Substitutions in a nanobody designed against shikimate kinase

The nanobody covers a largely helical surface of shikimate kinase from Microbacteriaceae, where exposed hydrophobic side chains lie among charged residues and beside a short glycine-rich loop. All structures and changes in binding described here are predicted by computation, and none is measured.

Target sequence: MSASPITEPIVFIGPMASGKSSIGRRVAKQLGVPFVDSDKVFVAEHGVIADYFTSHGEQAFRDREADVVEALLLQSRADLASGQPSVIALGGGAIVSERTRANLADAHIVLVMTTEEAVLGRSNLSSRPLLANDPGAWSRILAERLPLYKQLASATFDTSRLPKDQIANSITAWVEAGCQPDESSTRRNGHDRINA

Starting nanobody sequence: EVQVVESGGGLVQPGGSLRLSCAASGFTFNPRSDYIAWYRQAPGNQHERVAIINGGGSTNYPDSVKGRFTISRDNAKNTGYLQMNSLKSEDTAVYYCARIRFELGSSDFYDYWGQGTQVTVSS

Predicted complex (target, then binder):
């Protein structure tokens, strides 16, 4: 029966400081399912990320990150039958891996966007003085990654000017309606394409 | 606003030495999160990291340059250095300095690359 709205894992992506983990955690709670953050799983399995990068290099780091993401996707998919698929939030750079992008092909991808102005204006950014001292870095990294984010996204939500509660409610409603790709998406929804 | 500028490249005979410098400006140095790395790229190849140093002074090198290259940093001058000894023709490449910053507890990072400096080891 397809009364359940969740037919594939739900994955949150987006630039750093967009609120994707905070919003993803709230959405998971509203849906009554677990939430996992792939960066925290990486740290638990492999230790401090910067140390791993220093010792093993960027490619090794991206390969192990892709292993973590793949395992989370497999577990979330296995939990679909029990109605408990985890909502997964990825680090902002996880989608740089072509392997990870391929593994995300069938997932429901929520892109959480924001603006440079909102990032630099948020009080929680004051705990990140490096980003505050180089405001252009956020936009530069986003420009490099945005084509990949857009390629993957099933739906896009912008946190720059709305309360977190409103954004989370909108995403939850989108999930409950069946995760239909929004107007900005280039993705195909396999369920919606059965008659094509 | 952030600028990374390499200097010290040039032509050298096999067995010779060069010292590259990496000056950065336009941001406040943070020794805990601000890493310095050197990369090189020969024609037709991908970038290869040849040295990295963290804020605490810990370093890493690939086997191809270990023992011959030494990275260091002068935090007061916001400058990194790559001492290259016993140079071989295979070391001929454009060398880039990268300043890398990791967000605490995150797999995300952002970097600043210079435009590169040519090192040519002619046999």
């Amino acid at each position: 029966m397809s009364a359940s709205p969740i037919t594939e894992p739900i994955v949150f992506i987006g630039p750093m400081a967009s609120g994707k983990s905070s919003i993803g955690r709230r959405v998971a709670k509203q849906l009554g399912v677990p939430f996992v953050d792939s960066d925290k799983v990486f740290v638990a399995e492999h230790g401090v990320i910067a140390d791993y990068f220093t010792s093993h290099g960027e490619q090794a780091f991206r390969d192990r990150e892709a292993d973590v993401v793949e395992a989370l996707l497999l577990q979330s998919r296995a939990d679909l039958a029990s109605g408990q698929p985890s909502v997964i939030a990825l680090g902002g750079g996880a989608i740089v891996s072509e392997r990870t992008r391929a593994n995300l092909a069938d997932a429901h991808i929520v892109l959480v966007m924001t603006t440079e102005e909102a990032v630099l204006g948020r009080s929680n950014l004051s705990s990140r003085p490096l980003l505050a001292n180089d405001p252009g870095a956020w936009s530069r990294i986003l420009a490099e990654r945005l084509p990949l984010y857009k390629q993957l996204a099933s739906a896009t939500f912008d946190t720059s000017r709305l309360p977190k509660d409103q954004i989370a409610n909108s995403i939850t409603a989108w999930v409950e309606a069946g995760c239909q790709p929004d107007e900005s998406s280039t993705r195909r929804n396999g369920h919606d394409r059965i008659n094509a | 606003e952030v600028q990374v500028v390499e200097s010290g490249g040039g032509l050298v005979q096999p067995g010779g030495s060069l010292r590259l410098s990496c000056a950065a400006s336009g941001f406040t140095f943070n020794p805990r999160s601000d890493y310095i790395a050197w990369y090189r790229q020969a024609p037709g190849n991908q970038h290869e990291r040849v040295a990295i140093i963290n804020g605490g002074g810990s370093t890493n090198y690939p086997d191809s340059v270990k023992g011959r290259f030494t990275i260091s940093r002068d935090n007061a001058k916001n400058t990194g250095y790559l001492q290259m000894n016993s140079l071989k023709s295979e070391d001929t490449a454009v060398y880039y300095c990268a300043r890398i910053r990791f967000e605490l507890g995150s797999s995300d990072f952002y970097d600043y690359w210079g435009q590169g400096t040519q090192v040519t080891v002619s046999s």

Numbering is sequential along each chain and follows no antibody scheme. At the start, the binder's third complementarity-determining region (CDR3) supplies most contacts, reaching from target Ala50 and Phe53 past Asp39 and Met16 to the stretch between Arg128 and Arg145. CDR1, CDR2 and framework Arg49 add contacts around target Ala50, Phe53 and Thr54. Each step modifies the baseline, meaning the best design so far, and is compared with it.

Step 1. Binder Glu103 to Arg reverses the charge of a CDR3 residue that rests against target Met16 and forms a salt bridge with Arg128. The variant comes out behind in the prediction and is dropped. The new arginine cannot be placed reliably, but exchanging attraction to target Arg128 for repulsion is a plausible cost.

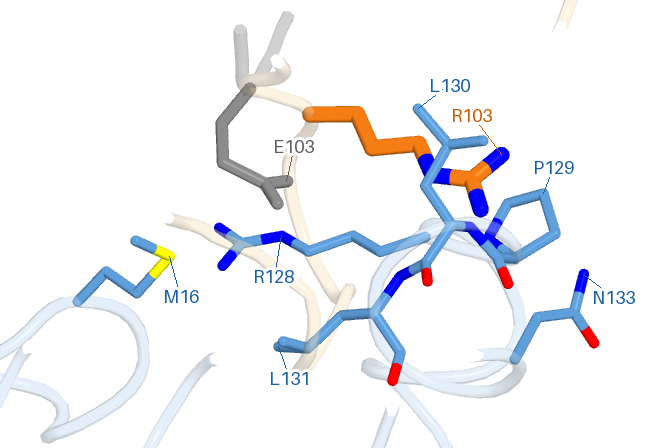
Glu103 to Arg, overlaid on the baseline pose, with the old side chain gray, the new one orange and target residues, including Met16 and Arg128, blue. Only one of the repeated predictions is pictured each time, with dashes for its possible hydrogen bonds; some don't hold up in repeat predictions, and the text doesn't count them.

Step 2. Binder Tyr110 to Val removes a CDR3 ring that touches target Met16, Leu131, Ala137 and Ile141. Predicted binding is about level, and the baseline stands. Valine meets target Leu130 and Ile141, while hydrogen bonds elsewhere in the loop form to target Leu130 and Ala132 and break at Gly92 and Arg140. These changes may roughly cancel.

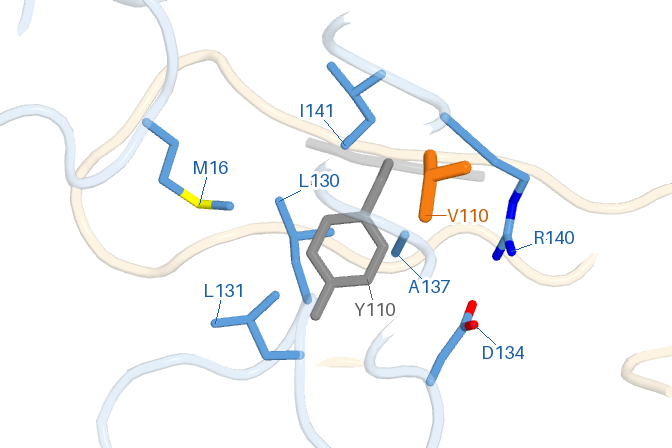
Tyr110 to Val among target Met16, Leu130, Leu131, Ala137 and Ile141.

Step 3. In CDR1, binder Tyr35 to Leu replaces a residue lying against target Ala50. The result is a large predicted gain, and the variant becomes the baseline. Leucine contacts target Phe53 instead, binder Asn54 gains a hydrogen bond to target Asp51, and binder Phe102 reaches target Ile49. The smaller nonpolar side chain probably lets its neighbours settle more closely against this helix.

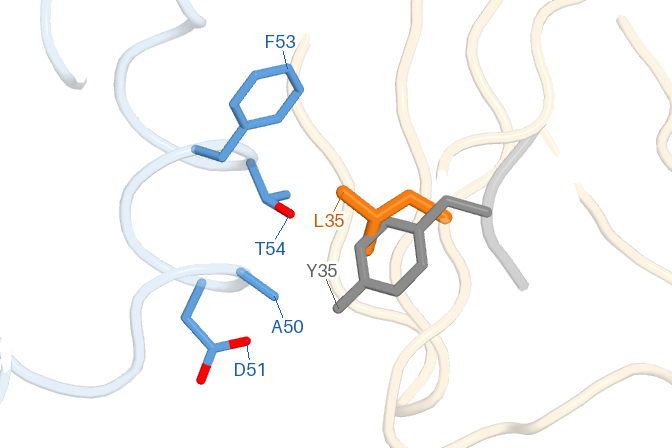
Tyr35 to Leu beside target Ala50, Asp51, Phe53 and Thr54.

Step 4. Binder Phe102 to Ser alters a CDR3 residue that covers target Ile49, Ala50 and Phe53. A large predicted loss follows, so phenylalanine stays. The serine's position is uncertain, but a small polar group is unlikely to replace a ring on this hydrophobic patch.

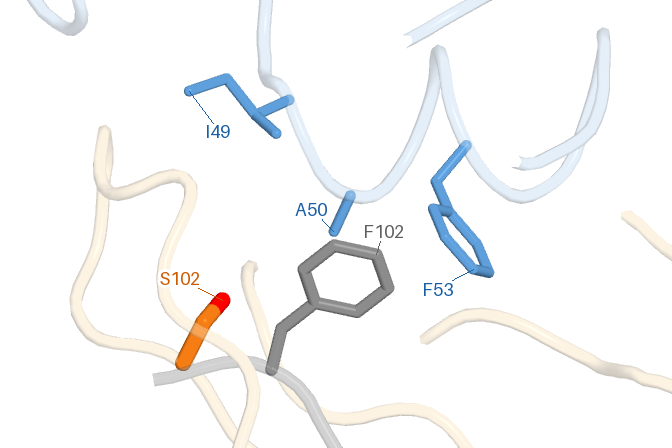
Phe102 to Ser with target Ile49, Ala50 and Phe53.

Step 5. Binder Glu103 to Ala shortens a side chain that, in the present baseline, lies against target Met16. The prediction puts the variant behind, and it is set aside. Alanine only grazes the methionine, suggesting that reach matters here, apart from any role of charge.

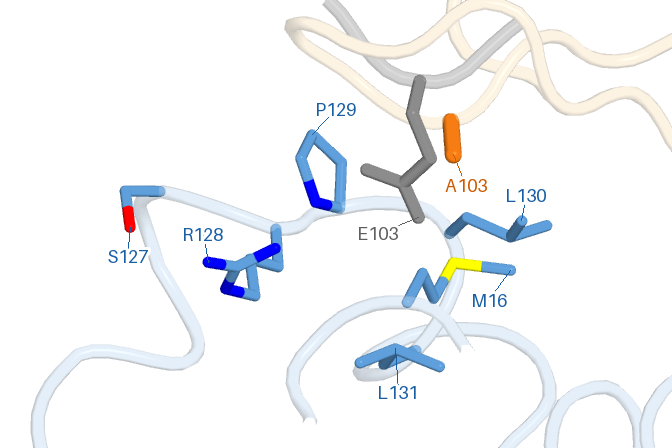
Glu103 to Ala near target Met16, Arg128 and Leu130.

Step 6. Binder Ile52 to Val trims one carbon from a CDR2 residue in contact with target Phe53 and Thr54. This gives a predicted loss, and isoleucine is retained. Valine still meets Thr54 but no longer reaches Phe53, and the missing nonpolar contact is the likely cause.

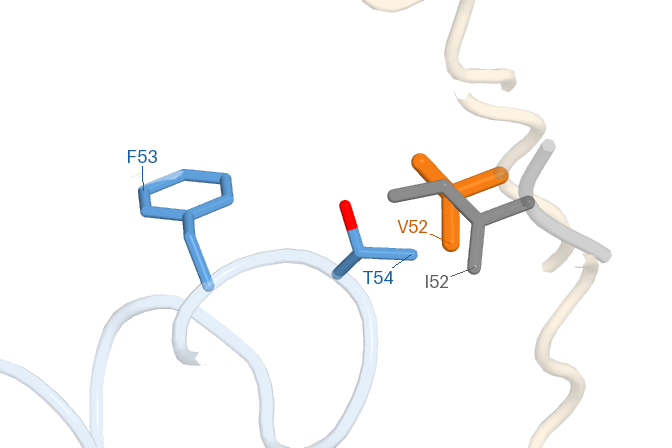
Ile52 to Val beside target Phe53 and Thr54.

Step 7. Binder Ile100 to Tyr and Gly105 to Arg are made together in CDR3, where the isoleucine sits against target Phe53 and the glycine just brushes target Asp39. The pair comes out far behind in the prediction and is discarded. Neither new residue has a dependable modelled position. Both add bulk and could crowd the interface, but their effects cannot be separated.

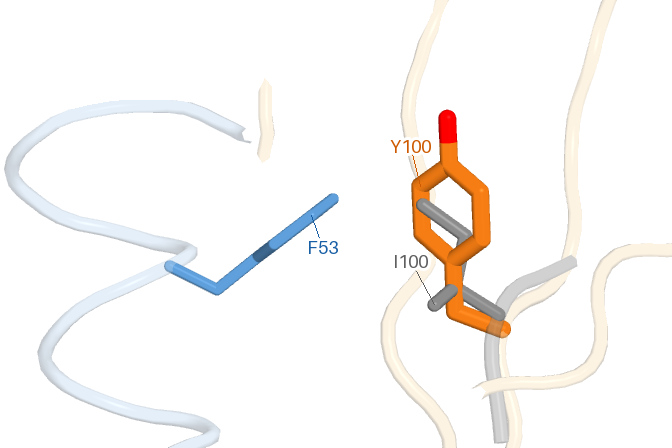
Ile100 to Tyr, overlaid on the baseline pose, with target Phe53.

Step 8. Binder Phe109 to Ile and Tyr110 to Phe change adjacent CDR3 rings, the first touching target Phe53 and Glu58, the second target Met16, Leu130, Ala137 and Ile141. The predicted loss is large, and neither is kept. Binder Ile109 retains only target Phe53, while binder Phe110 trades target Ile141 for Leu131. Poorer packing at either position, or the missing hydroxyl, could contribute.

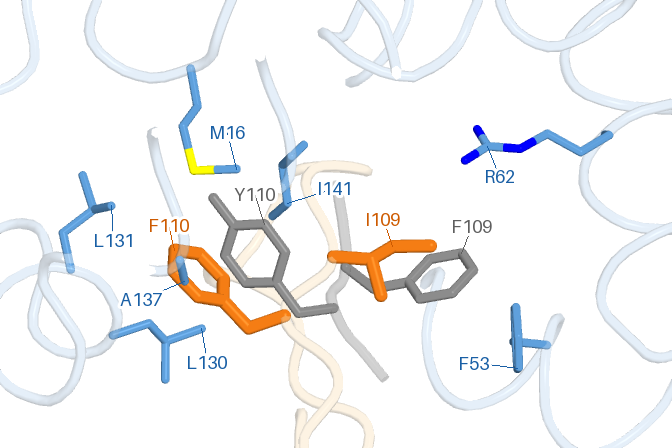
Phe109 to Ile and Tyr110 to Phe among target Met16, Phe53, Leu130 and Ile141.

Step 9. Binder Ile52 to Ser puts a small polar residue where isoleucine meets target Phe53 and Thr54. The variant falls far behind in the prediction, leaving the baseline unchanged. Serine hydrogen-bonds to the Thr54 backbone but gives up the packing, and binder Arg49 loses its bond to the target Phe53 backbone. The new polar contact apparently cannot repay the lost hydrophobic fit.

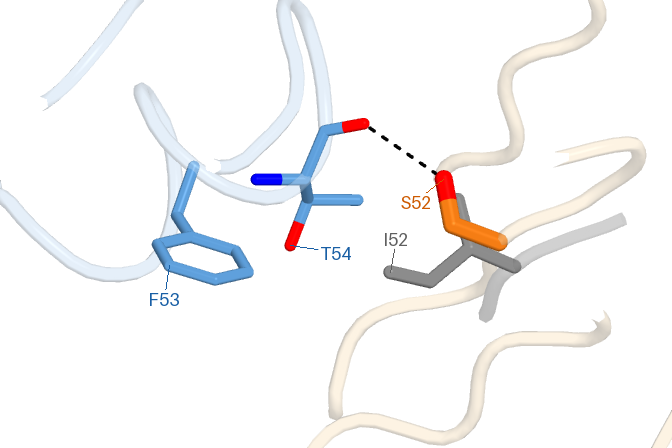
Ile52 to Ser with target Phe53 and Thr54.

Step 10. Binder Ile52 to Thr, at the same contact with target Phe53 and Thr54, is combined with Gly105 to Asp, at the fringe of target Asp39. Together they bring a large predicted loss and are dropped. Threonine touches Thr54 and bonds to its backbone but misses Phe53, and the aspartate finds no stable partner. Binder Arg49 also loses its bonds to the target backbone. The pattern resembles the other changes at position 52, although an acid near target Asp39 may add a penalty.

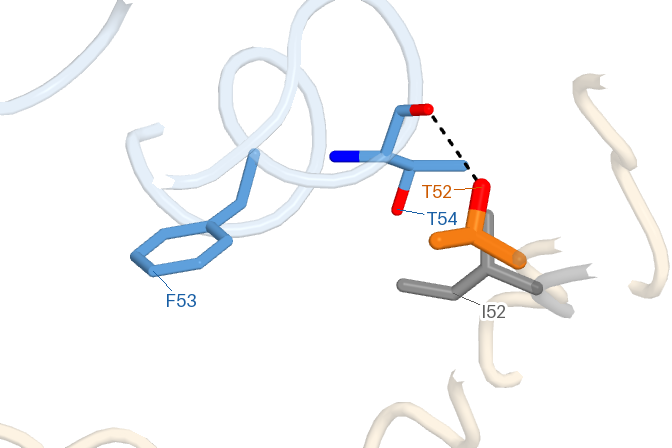
Ile52 to Thr next to target Phe53 and Thr54.

Step 11. Binder Asn30 to Leu in CDR1 accompanies Arg101 to Val in CDR3. The asparagine scarcely reaches target Pro129, and the arginine lies against target Leu130. The pair comes out ahead in the prediction, and both enter the baseline. Leucine now sits against Pro129, and valine keeps the Leu130 contact. New hydrogen bonds join binder Glu103 to the target Leu130 backbone and binder Tyr110 to target Arg140, though the tyrosine leaves target Met16 and Ala137. Nonpolar side chains plausibly suit the proline and leucine surface, but neither substitution can be credited alone.

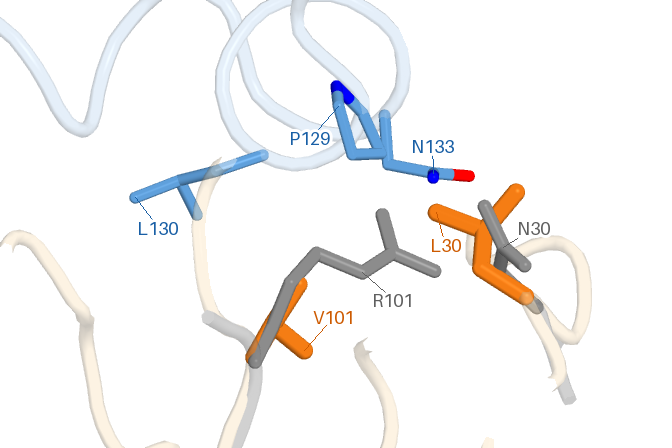
Asn30 to Leu and Arg101 to Val with target Pro129, Leu130 and Asn133.

Step 12. Binder Asn60 to Leu changes a CDR2 residue in marginal contact with target Thr54 and Ser55. The outcome is a predicted loss, so asparagine remains. Leucine only skims the same residues and target His56, and these contacts do not explain the result.

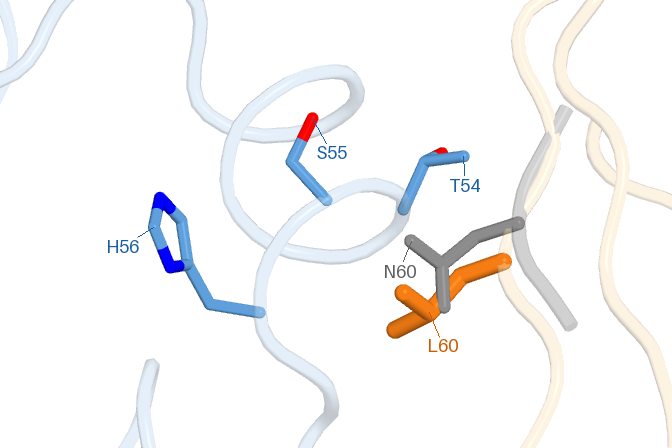
Asn60 to Leu near target Thr54, Ser55 and His56.

Step 13. Binder Tyr110 to Gln replaces a residue that now lies against target Leu130, Arg140 and Ile141 and hydrogen-bonds to Arg140. The variant comes out behind in the prediction and is not kept. Glutamine holds only Leu130, with which binder Tyr112 loses contact. Since valine is tolerated in step 2, albeit on an earlier baseline, lost nonpolar contact around target Ile141 may matter more than the ring itself.

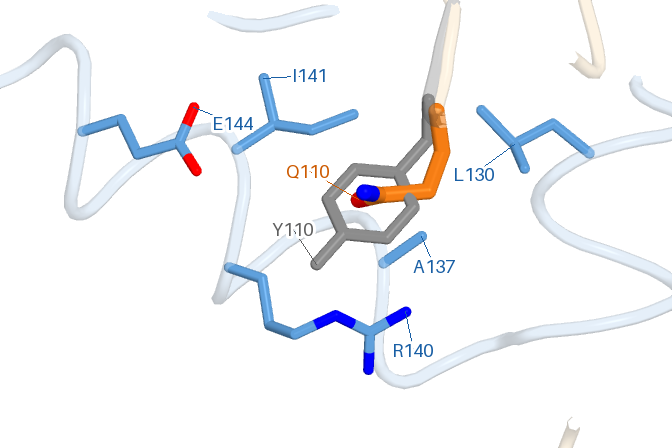
Tyr110 to Gln among target Leu130, Arg140 and Ile141.

Step 14. Binder Asp111 to Tyr alters a CDR3 residue with no persistent target contact in the baseline. A predicted gain results, and the substitution is carried forward. Tyrosine rests against target Glu58 and hydrogen-bonds to it, while binder Phe109 adds contacts with target Phe61 and Arg62. A longer, neutral hydrogen-bond donor probably suits the glutamate better than another acid does.

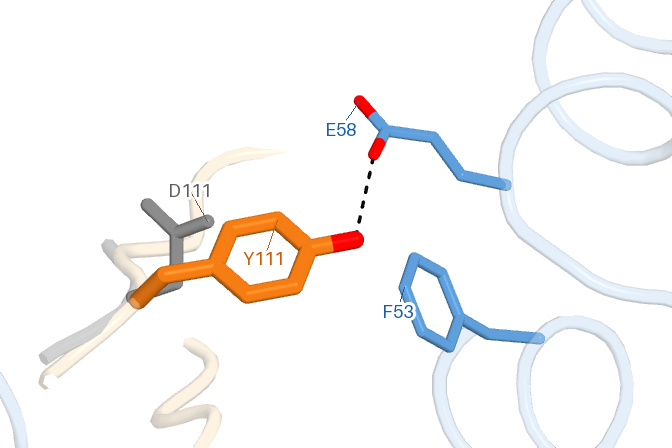
Asp111 to Tyr with target Phe53 and Glu58.

Step 15. Binder Asn60 to Leu is repeated on the new baseline, where the asparagine touches target Ser55 and hydrogen-bonds to its backbone. The prediction again places leucine behind, and the baseline holds. Leucine keeps the contact, but its side chain cannot make the bond. This edge may prefer a polar residue, although the bond alone does not account for step 12.

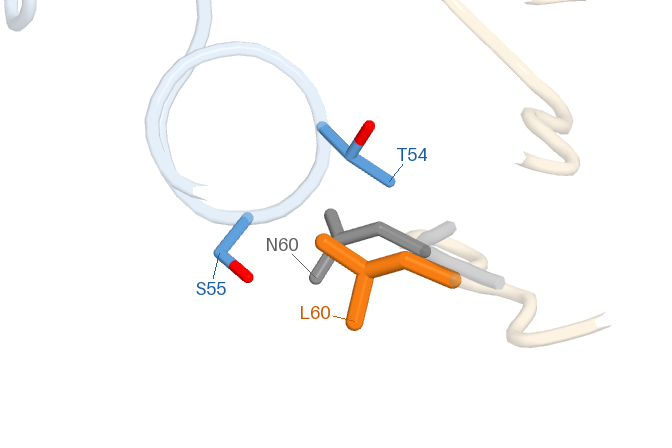
Asn60 to Leu beside target Thr54 and Ser55.

Step 16. Binder Phe102 to Leu and Ser106 to Asp are paired in CDR3, where the ring covers target Ile49, Ala50 and Phe53 and the serine lightly touches target Asp39 and Ile49. The combination yields a predicted loss and is set aside. Leucine retains only Ala50, whereas aspartate meets target Met16 and forms salt bridges with target Lys20 and Arg128. The lost hydrophobic cover may outweigh these charge pairs, although neither substitution is tested alone.

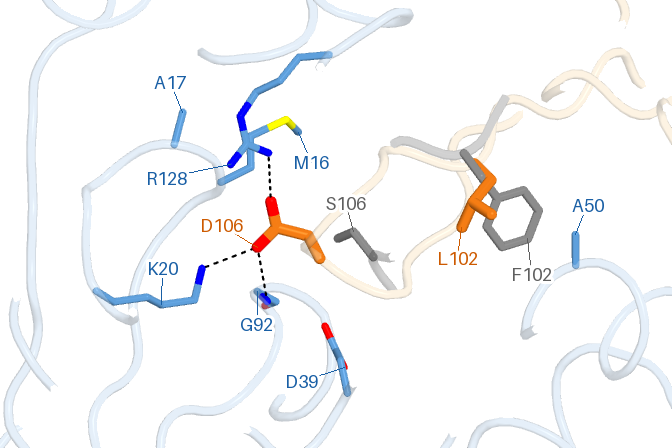
Phe102 to Leu and Ser106 to Asp among target Met16, Lys20, Asp39, Ala50 and Arg128.

The best design overall is that of step 14, which carries Asn30 to Leu, Tyr35 to Leu, Arg101 to Val and Asp111 to Tyr. It comes out far ahead of the start in the prediction, and its interface is modelled with confidence.

Final nanobody sequence: EVQVVESGGGLVQPGGSLRLSCAASGFTFLPRSDLIAWYRQAPGNQHERVAIINGGGSTNYPDSVKGRFTISRDNAKNTGYLQMNSLKSEDTAVYYCARIVFELGSSDFYYYWGQGTQVTVSS

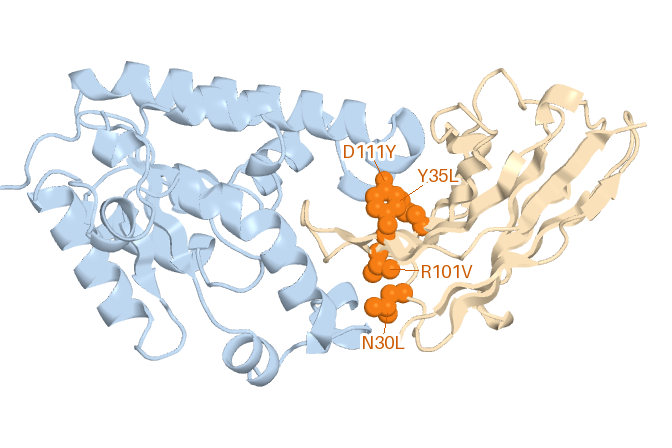
The whole final complex, with the target pale blue, the binder pale orange and side chains that differ from the start as orange spheres.

The predictions favor a binder that surrounds target Phe53 with closely fitted hydrophobic side chains, here Leu35, Ile52, Ile100, Phe102 and Phe109. Size appears to matter, since leucine is preferred to tyrosine at 35 and isoleucine to valine at 52. A second nonpolar area, at target Pro129, Leu130 and Ile141, is served by binder Leu30 and Val101, favored as a pair, and by a side chain with nonpolar surface at 110.

Around these patches, the predictions favor binder glutamate at 103 near target Met16 and Arg128, asparagine at 60 beside target Ser55, and tyrosine at 111 facing target Glu58. Binder Arg49, Ser107 and Asp108 supply modelled polar contacts to the target's backbone, Asp39 and Arg145, respectively, though no step varies them. The predictions disfavor smaller or polar residues at binder positions 52 and 102, arginine or alanine at 103, leucine at 60 and glutamine at 110. They also disfavor enlarging 100 and 105 together, pairing isoleucine at 109 with phenylalanine at 110, and giving up cover of target Phe53 in exchange for new hydrogen bonds or salt bridges.